Substitutions in a nanobody directed at a YkgJ family protein

The surface covered by this nanobody is made of short helical stretches, neighboring loops and part of a set of strands, and it offers a mixture of aromatic, aliphatic and polar side chains. It belongs to the target, a YkgJ family cysteine cluster protein from Methanofollis. All structures and all gains or losses in binding described here are computed, and none has been checked by experiment.

Target sequence: MREEPFSCTLCGRCCMGSGRYIAVLKQTGPREYRCRETITRREFTARVEDRHLSLFARPSVQWTHPAACPFLRQDGVTYLCTIRASRPPFCREYRCVRMRVEKGAAAVGELRGKTGLKTKDAALLALWEGRIAHLDLQDREGRAEAARILEGAGYDPVWYVEAEDLTGTAPPS

Starting nanobody: QLQLVESGGGLVQAGGSMRLSCAASRNDNKTEMGWHRQAPGKQRELVAKISDEGAAYADSVKGRFTISRDNTKNTVYLQMNSLKVEDTAVYYCAANDSTLLALYWGQGTQVTVSS

A model of the two together, with the target as the first chain:
């Protein structure tokens, strides 16, 4: 089974909806906020990173995406988490893309979030719905079976695993 | 929690003018405030906002709408001139509380522009 580390592409898609999971309780310093994960009710301290202070002063993404994380900021065409080092566990563990499907050199599909295959390849979609969608992809054995089915049909799945802290695409401070 | 109360909506003829007001429940002039609207069958969209750094407008309203703020009253105003039928929508006041980093919404006020 091919595996790669998950790397955030800074597209902002999942963070534009993650504001419903983060409540800011109070500001505890000039760049520091006490927060709560709304589902688990666990508290954490969010600290805006020094390199992002000027970006954080810009208008909140919430003005154009009301469900956005309060710490998300847009820089050109990318979206940056200004508290990346102090993210709560669910942000650190979330994989907005769990797997990509290749055919030859081309990416033809992605497994997004919890259950959704996104593809314009009709044969892949049919294969997925018929033979894969019912498998438990949280389980390694289920993922291995999905890989066998996809490979047998000429597709090459690549699974994303435990993300490293990959922020190397951030602009120089 | 921060509460927002809109007023000033109603019926107006195309080409006319209308002024919306939004009063915040706290006297906090650091709050970023503004307006969204939602037309029937459409998604809610930003119209205008104002902060310490100035005002910003949606392209569809630039030159016709003006947002202003009275910091002593913690109130924001939307002056809407040269109104068009397509400006018909429910207008929502919004505020981004800088200490809680949360966007708060009013209940909305209907603006109807007749031809």
């Amino acid at each position: 089974m091919r595996e790669e580390p998950f790397s955030c592409t800074l597209c902002g898609r999942c963070c534009m909806g993650s504001g419903r999971y983060i409540a800011v309780l109070k500001q505890t310093g000039p760049r520091e906020y006490r927060c709560r994960e709304t589902i688990t009710r666990r508290e954490f301290t969010a600290r805006v990173e020094d390199r992002h202070l000027s970006l954080f002063a810009r208008p909140s993404v919430q003005w154009t995406h009301p469900a956005a994380c309060p710490f998300l900021r847009q820089d050109g065409v990318t979206y940056l988490c200004t508290i990346r080092a102090s993210r709560p566990p669910f942000c650190r563990e979330y994989r907005c893309v769990r797997m990509r499907v290749e055919k030859g050199a081309a990416a033809v599909g992605e497994l997004r979030g919890k259950t959704g295959l996104k593809t314009k390849d009709a044969a892949l979609l049919a294969l997925w719905e018929g033979r894969i969608a019912h498998l438990d992809l949280q389980d390694r054995e289920g993922r291995a079976e999905a890989a066998r089915i996809l490979e047998g049909a000429g597709y090459d799945p690549v699974w994303y695993v435990e993300a490293e802290d990959l922020t190397g695409t951030a602009p120089p401070s | 929690q921060l509460q927002l109360v809109e007023s000033g909506g109603g019926l107006v003829q195309a080409g006319g003018s209308m002024r919306l007001s939004c009063a915040a429940s706290r006297n906090d002039n650091k709050t970023e405030m503004g307006w969204h609207r939602q037309a029937p069958g459409k998604q809610r969209e930003l119209v205008a906002k104002i902060s310490d750094e100035g005002a910003a407008y949606a392209d569809s309203v630039k030159g016709r709408f003006t947002i202003s703020r009275d910091n002593t009253k913690n109130t924001v105003y939307l002056q809407m001139n040269s109104l068009k039928v397509e400006d018909t929508a429910v207008y929502y006041c919004a505020a981004n509380d800088s200490t809680l980093l949360a966007l708060y919404w009013g209940q909305g006020t209907q603006v109807t522009v007749s031809s």

Residues are numbered sequentially along each chain, without an antibody numbering scheme. In the starting complex, target Trp63 is surrounded by the binder's Glu32 (CDR1), His36 and Leu46 (framework), Lys49 (CDR2), and Ala94, Asn96 and Leu103 (CDR3). Glu32 forms a hydrogen bond with this tryptophan, and His36 forms one with its backbone. Nearby, binder Leu101 rests in a hydrophobic patch formed by target Val24, Tyr33, Phe56, Pro70 and Phe71. Each mutant is made from, and compared with, the current lead, which at first is the starting nanobody.

The first mutant, Leu101Thr in CDR3, leaves predicted affinity about the same. The smaller threonine still lies against target Tyr33 and Phe56 but gives up Val24, Pro70 and Phe71. Meanwhile, the backbones of binder Leu100 and Leu103 gain hydrogen bonds to target Arg73 and Gln62, respectively, which may offset the lost packing. Leucine is retained.

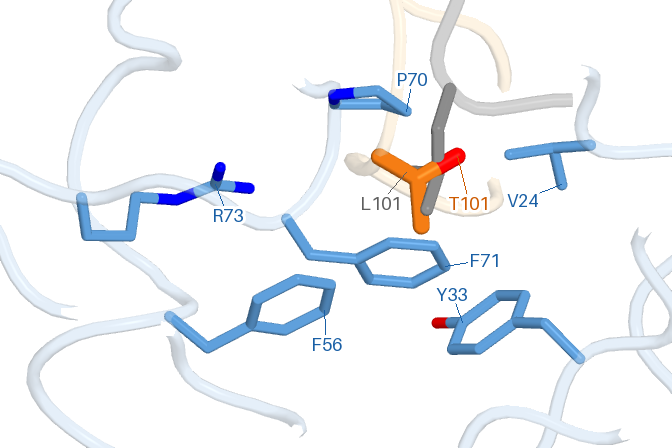
Leu101Thr, with the old side chain in gray, the new one in orange, and target Val24, Tyr33, Phe56, Pro70, Phe71 and Arg73 in blue. In every panel, a dashed line is a polar contact in that particular model; only those that persist from model to model count as bonds in the text.

Ala102Arg, at the next CDR3 position, is predicted to strengthen binding. Alanine only grazes target Gln62, and the much longer, positively charged arginine does the same, so the contacts do not explain the gain. This mutant becomes the current lead.

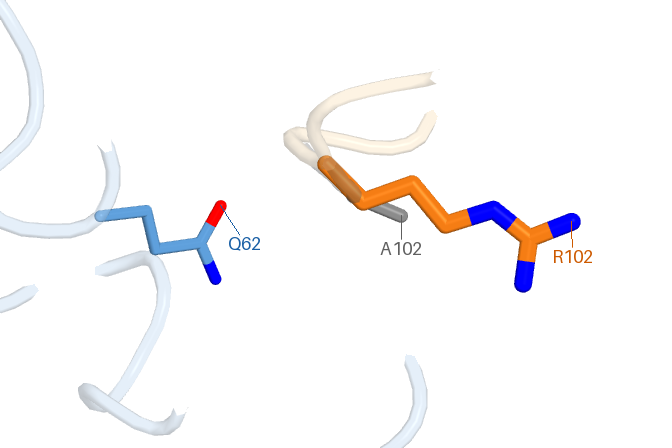
Ala102Arg beside target Gln62.

Leu101Met comes out behind in the prediction. Leucine sits against the hydrophobic patch around target Tyr33 and Phe56, whereas the methionine mutant cannot be placed on the target reliably. Methionine is also nonpolar, but it is unbranched and more flexible, which suggests that shape matters here as well as hydrophobicity. The substitution is dropped.

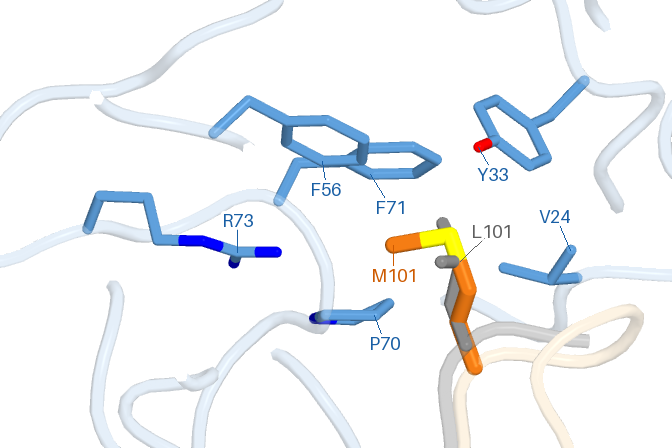
Leu101Met with target Val24, Tyr33, Phe56, Pro70, Phe71 and Arg73.

With Leu100Gly, also in CDR3, predicted affinity decreases sharply. The leucine makes only light contact with the target strand at Val24, Leu25 and Lys26, yet without it the model finds no convincing bound arrangement. Glycine removes the side chain and frees the backbone, so it may loosen the loop that presents binder Leu101. The current lead stands.

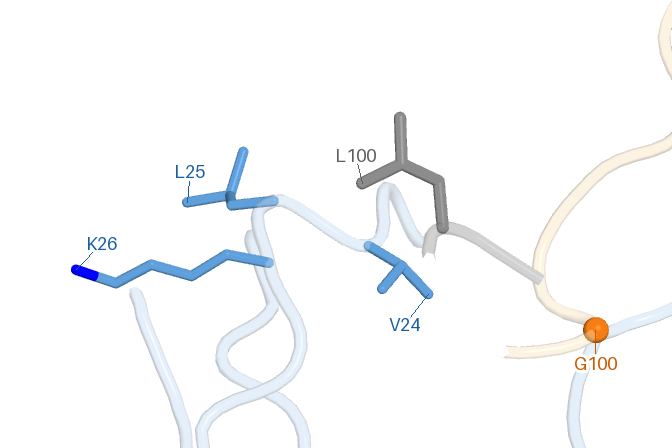
Leu100Gly, with the mutant laid onto the earlier design's pose, near target Val24, Leu25 and Lys26.

Leu100Val is computed to be roughly neutral. Valine brushes target Val24, Leu25 and Lys26 as leucine does, and a main-chain hydrogen bond appears between binder Thr99 and target Gln27. A smaller aliphatic residue thus seems able to supply what glycine cannot, but it brings no clear advantage and is not kept.

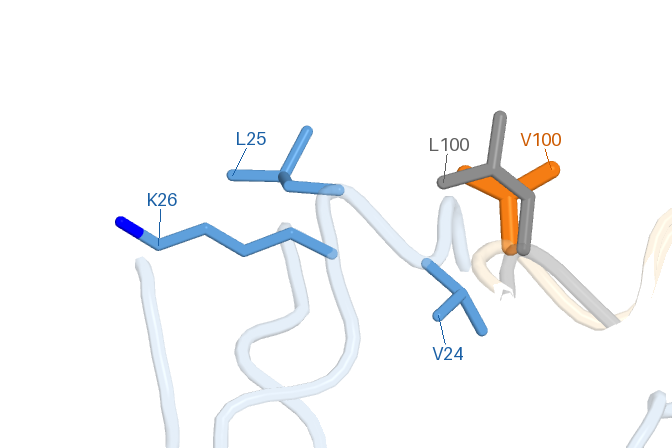
Leu100Val alongside target Val24, Leu25 and Lys26.

The Leu101Ser mutant is much less likely to bind, by the model. No dependable complex emerges, so its contacts cannot be described. Serine is small and polar and would cover little of the target patch that leucine occupies. The tolerance of threonine, though seen before Arg102 was added, hints that even an extra methyl branch helps. Leucine stays.

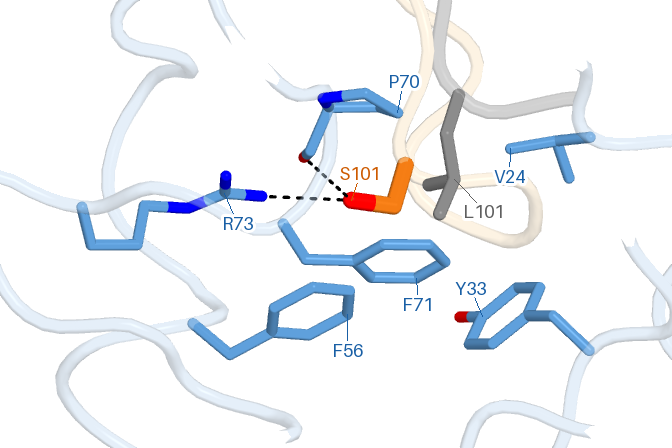
Leu101Ser with target Val24, Tyr33, Phe56, Pro70, Phe71 and Arg73.

Ser98Thr, earlier in CDR3, makes no appreciable difference to predicted binding. Both residues carry a hydroxyl group and make only glancing contact with target Gln27 and Tyr33. The added methyl group apparently finds nothing to rest against, and the current lead is unchanged.

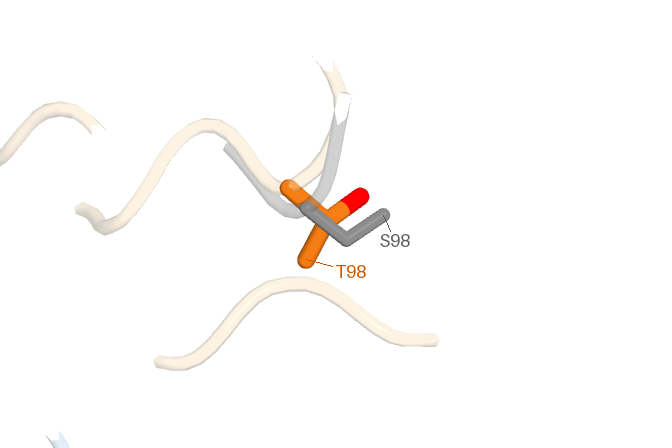
Ser98Thr, with no target residue close enough to be drawn.

Leu101Trp is computed to be strongly unfavorable. In place of leucine's well-defined seat among the target's aromatic rings, the model gives an uncertain placement of the binder. An indole might seem a natural partner for those rings, but it is probably too bulky for the space. The substitution is set aside.

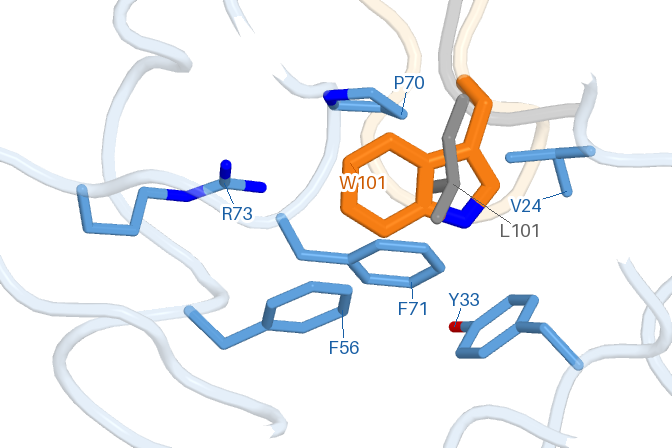
Leu101Trp with target Val24, Tyr33, Phe56, Pro70, Phe71 and Arg73.

With Ala56Asp, in CDR2, predicted affinity increases. Neither the alanine nor the negatively charged aspartate has a lasting contact with the target, so no direct interaction accounts for the result. The substitution joins Ala102Arg in the current lead.

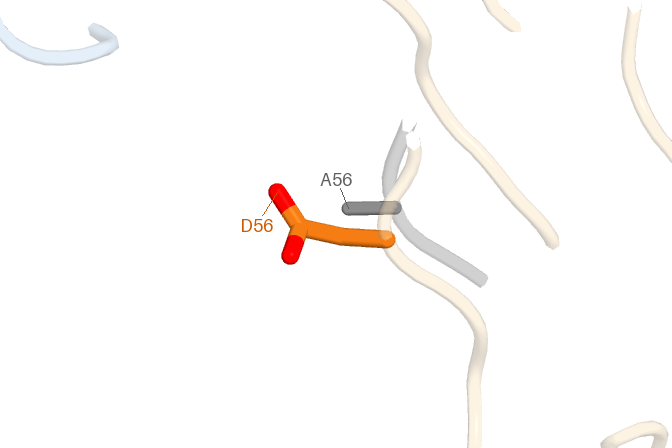
Ala56Asp, with no target residue near enough to be shown.

Leu100Ile is predicted to weaken binding. Where leucine skims target Val24, Leu25 and Lys26, isoleucine settles more firmly against Val24. That change does not explain the loss, and it shows that closer contact alone is no guarantee of a better prediction. Leucine is kept.

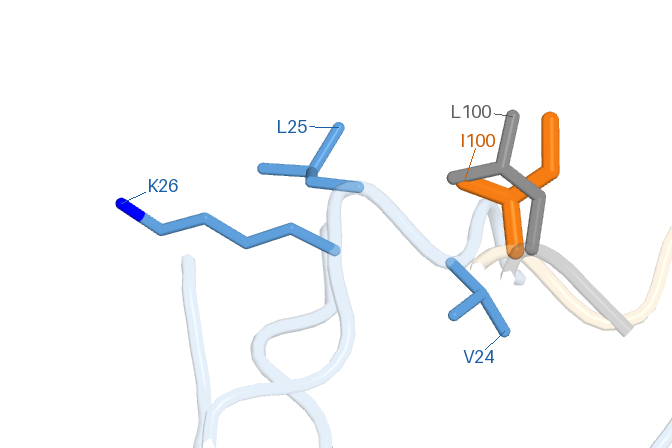
Leu100Ile next to target Val24, Leu25 and Lys26.

Leu103Lys, in CDR3, comes out far behind in the prediction. Leucine lies against target Gln62 and Trp63, while the lysine mutant has no trustworthy bound structure. A plausible cause is the cost of bringing a charged group, which prefers water, into the packing around the tryptophan. The substitution is not carried forward.

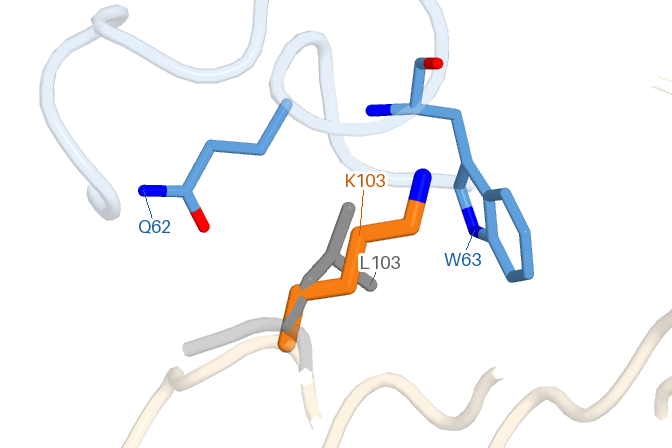
Leu103Lys with target Gln62 and Trp63.

Asn96Tyr, near the start of CDR3, is predicted to strengthen binding greatly. In the current lead, the asparagine only just reaches target Trp63, whereas tyrosine lays its broad ring against Pro59, Gln62 and Trp63. The surrounding interface also shifts. Binder Glu32 and Asp52 gain salt bridges to target Arg58, and binder Glu53 comes to rest against the same arginine. In exchange, binder Lys49 loses its contact with target Pro59, and binder Leu103 its contact with target Gln62. The gain probably reflects both fuller packing and the new charge pairing. This mutant becomes the current lead, carrying Asp56, Tyr96 and Arg102.

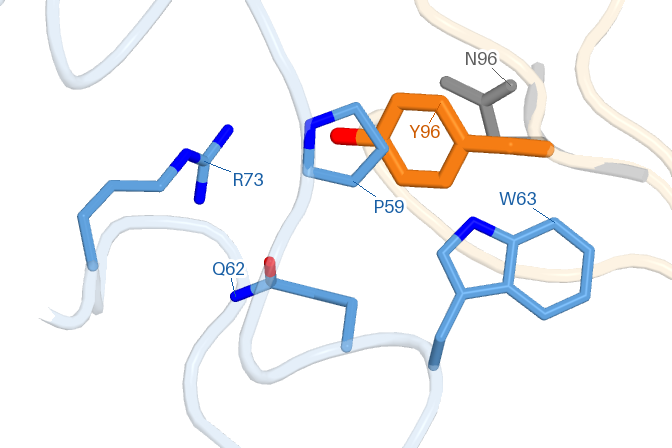
Asn96Tyr with target Pro59, Gln62, Trp63 and Arg73.

Gly34Tyr, in CDR1, is computed to be unfavorable. Glycine hardly meets target Trp63, and tyrosine presses against it. Binder Trp105 also gains contact with target Trp63, and binder Leu103 with target Gln62. However, binder Glu32 loses its hydrogen bond to target Trp63 and its packing against that residue and Pro59. The new ring seems to displace interactions worth more than those it adds, and glycine is retained.

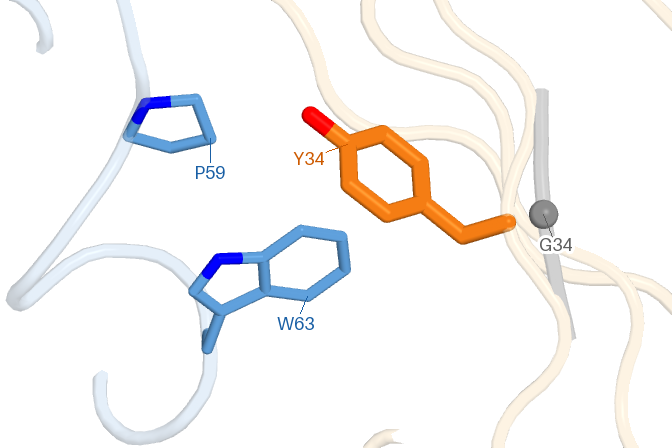
Gly34Tyr, with the old binder laid onto the new pose, near target Pro59 and Trp63.

Leu100Ile, now made in the lead containing Tyr96, leaves predicted affinity essentially unchanged. This time it is leucine that sits against target Val24, and isoleucine that only skirts Val24, Leu25 and Lys26. The salt bridges from binder Glu32 and Asp52 to target Arg58 disappear, as does the contact of binder Leu103 with target Pro66, and it is unclear why these losses cost so little. The same substitution can evidently fare differently in different backgrounds. The current lead stays as it is.

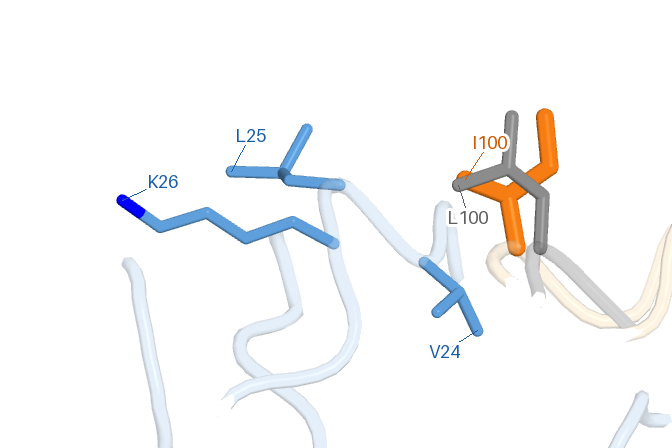
Leu100Ile shown with target Val24, Leu25 and Lys26.

Predicted affinity decreases with Leu103Phe. Leucine now spans target Trp63 and Pro66, whereas phenylalanine lies against Gln62 and Trp63. Elsewhere, binder Asp52 loses its salt bridge to target Arg58, and binder Tyr96 and Leu100 lose their packing against target Gln62 and Val24, respectively. The larger, flat side chain may push its neighbors out of position. It is not adopted.

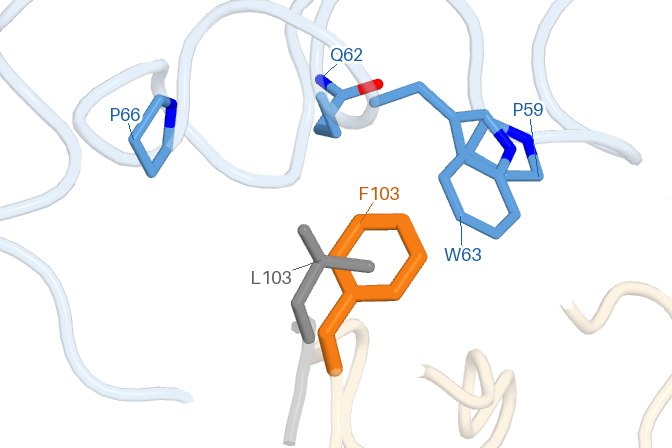
Leu103Phe with target Pro59, Gln62, Trp63 and Pro66.

Leu103Val is predicted to weaken binding severely. Valine likewise keeps target Trp63 and trades Pro66 for Gln62. Binder Leu46 comes away from target Trp63, and target Arg58 loses both its salt bridge with binder Asp52 and its packing with binder Glu53. A new hydrogen bond from the backbone of binder Ser98 to target Tyr33 does not appear to compensate. Valine is probably too short to fill leucine's place without disturbing the interface, and leucine remains.

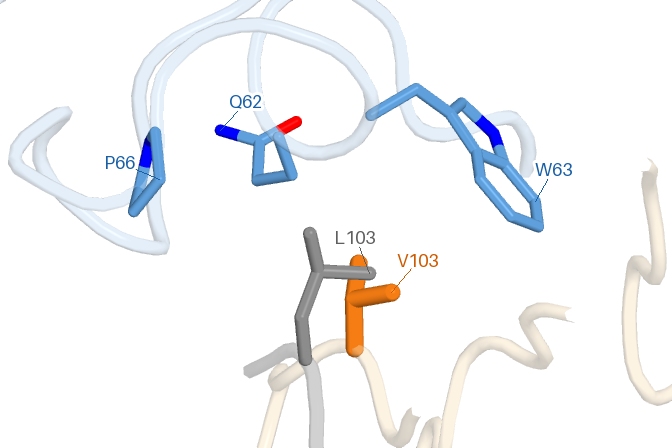
Leu103Val with target Gln62, Trp63 and Pro66.

The best design overall combines Ala56Asp, Asn96Tyr and Ala102Arg. It comes out far ahead of the starting nanobody in the prediction, and its interface is modelled with confidence.

Final nanobody: QLQLVESGGGLVQAGGSMRLSCAASRNDNKTEMGWHRQAPGKQRELVAKISDEGADYADSVKGRFTISRDNTKNTVYLQMNSLKVEDTAVYYCAAYDSTLLRLYWGQGTQVTVSS

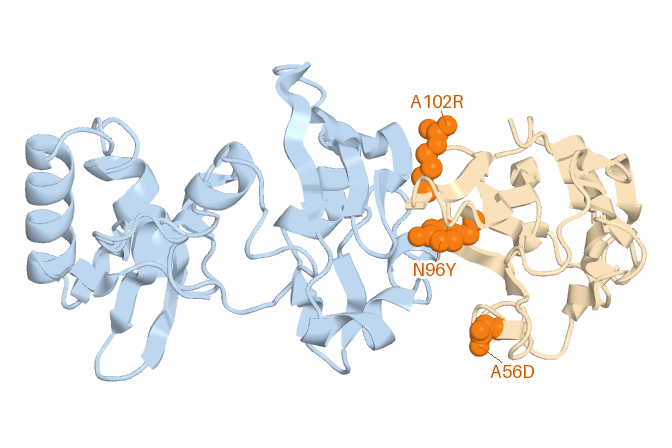
The whole final complex, with the target in pale blue, the binder in pale orange, and the side chains that differ from the start as orange spheres.

Against this target, the predictions favor a binder that encloses target Trp63 without crowding it. On the binder, that means the aromatic ring of Tyr96, a leucine at 103, packing from Leu46, Lys49 and Ala94, and hydrogen bonds from Glu32 and His36. Binder Leu103 and Trp105 extend the cover to target Pro66, while the acidic binder residues Glu32, Asp52 and Glu53 pair with target Arg58. The hydrophobic patch around target Tyr33 and Phe56 appears to suit a branched side chain of moderate size at binder position 101, where leucine serves and threonine is tolerated in the starting background. Position 100 accepts leucine or valine, with isoleucine depending on context. Binder Asp56 and Arg102 are also favored, for reasons the contacts do not reveal.

The predictions argue against tyrosine at binder position 34, glycine at 100, methionine, serine or tryptophan at 101, and lysine, phenylalanine or valine at 103. At 101 and 103 in particular, a nonpolar side chain is not enough, and the model appears to favor one whose size and shape match the target surface.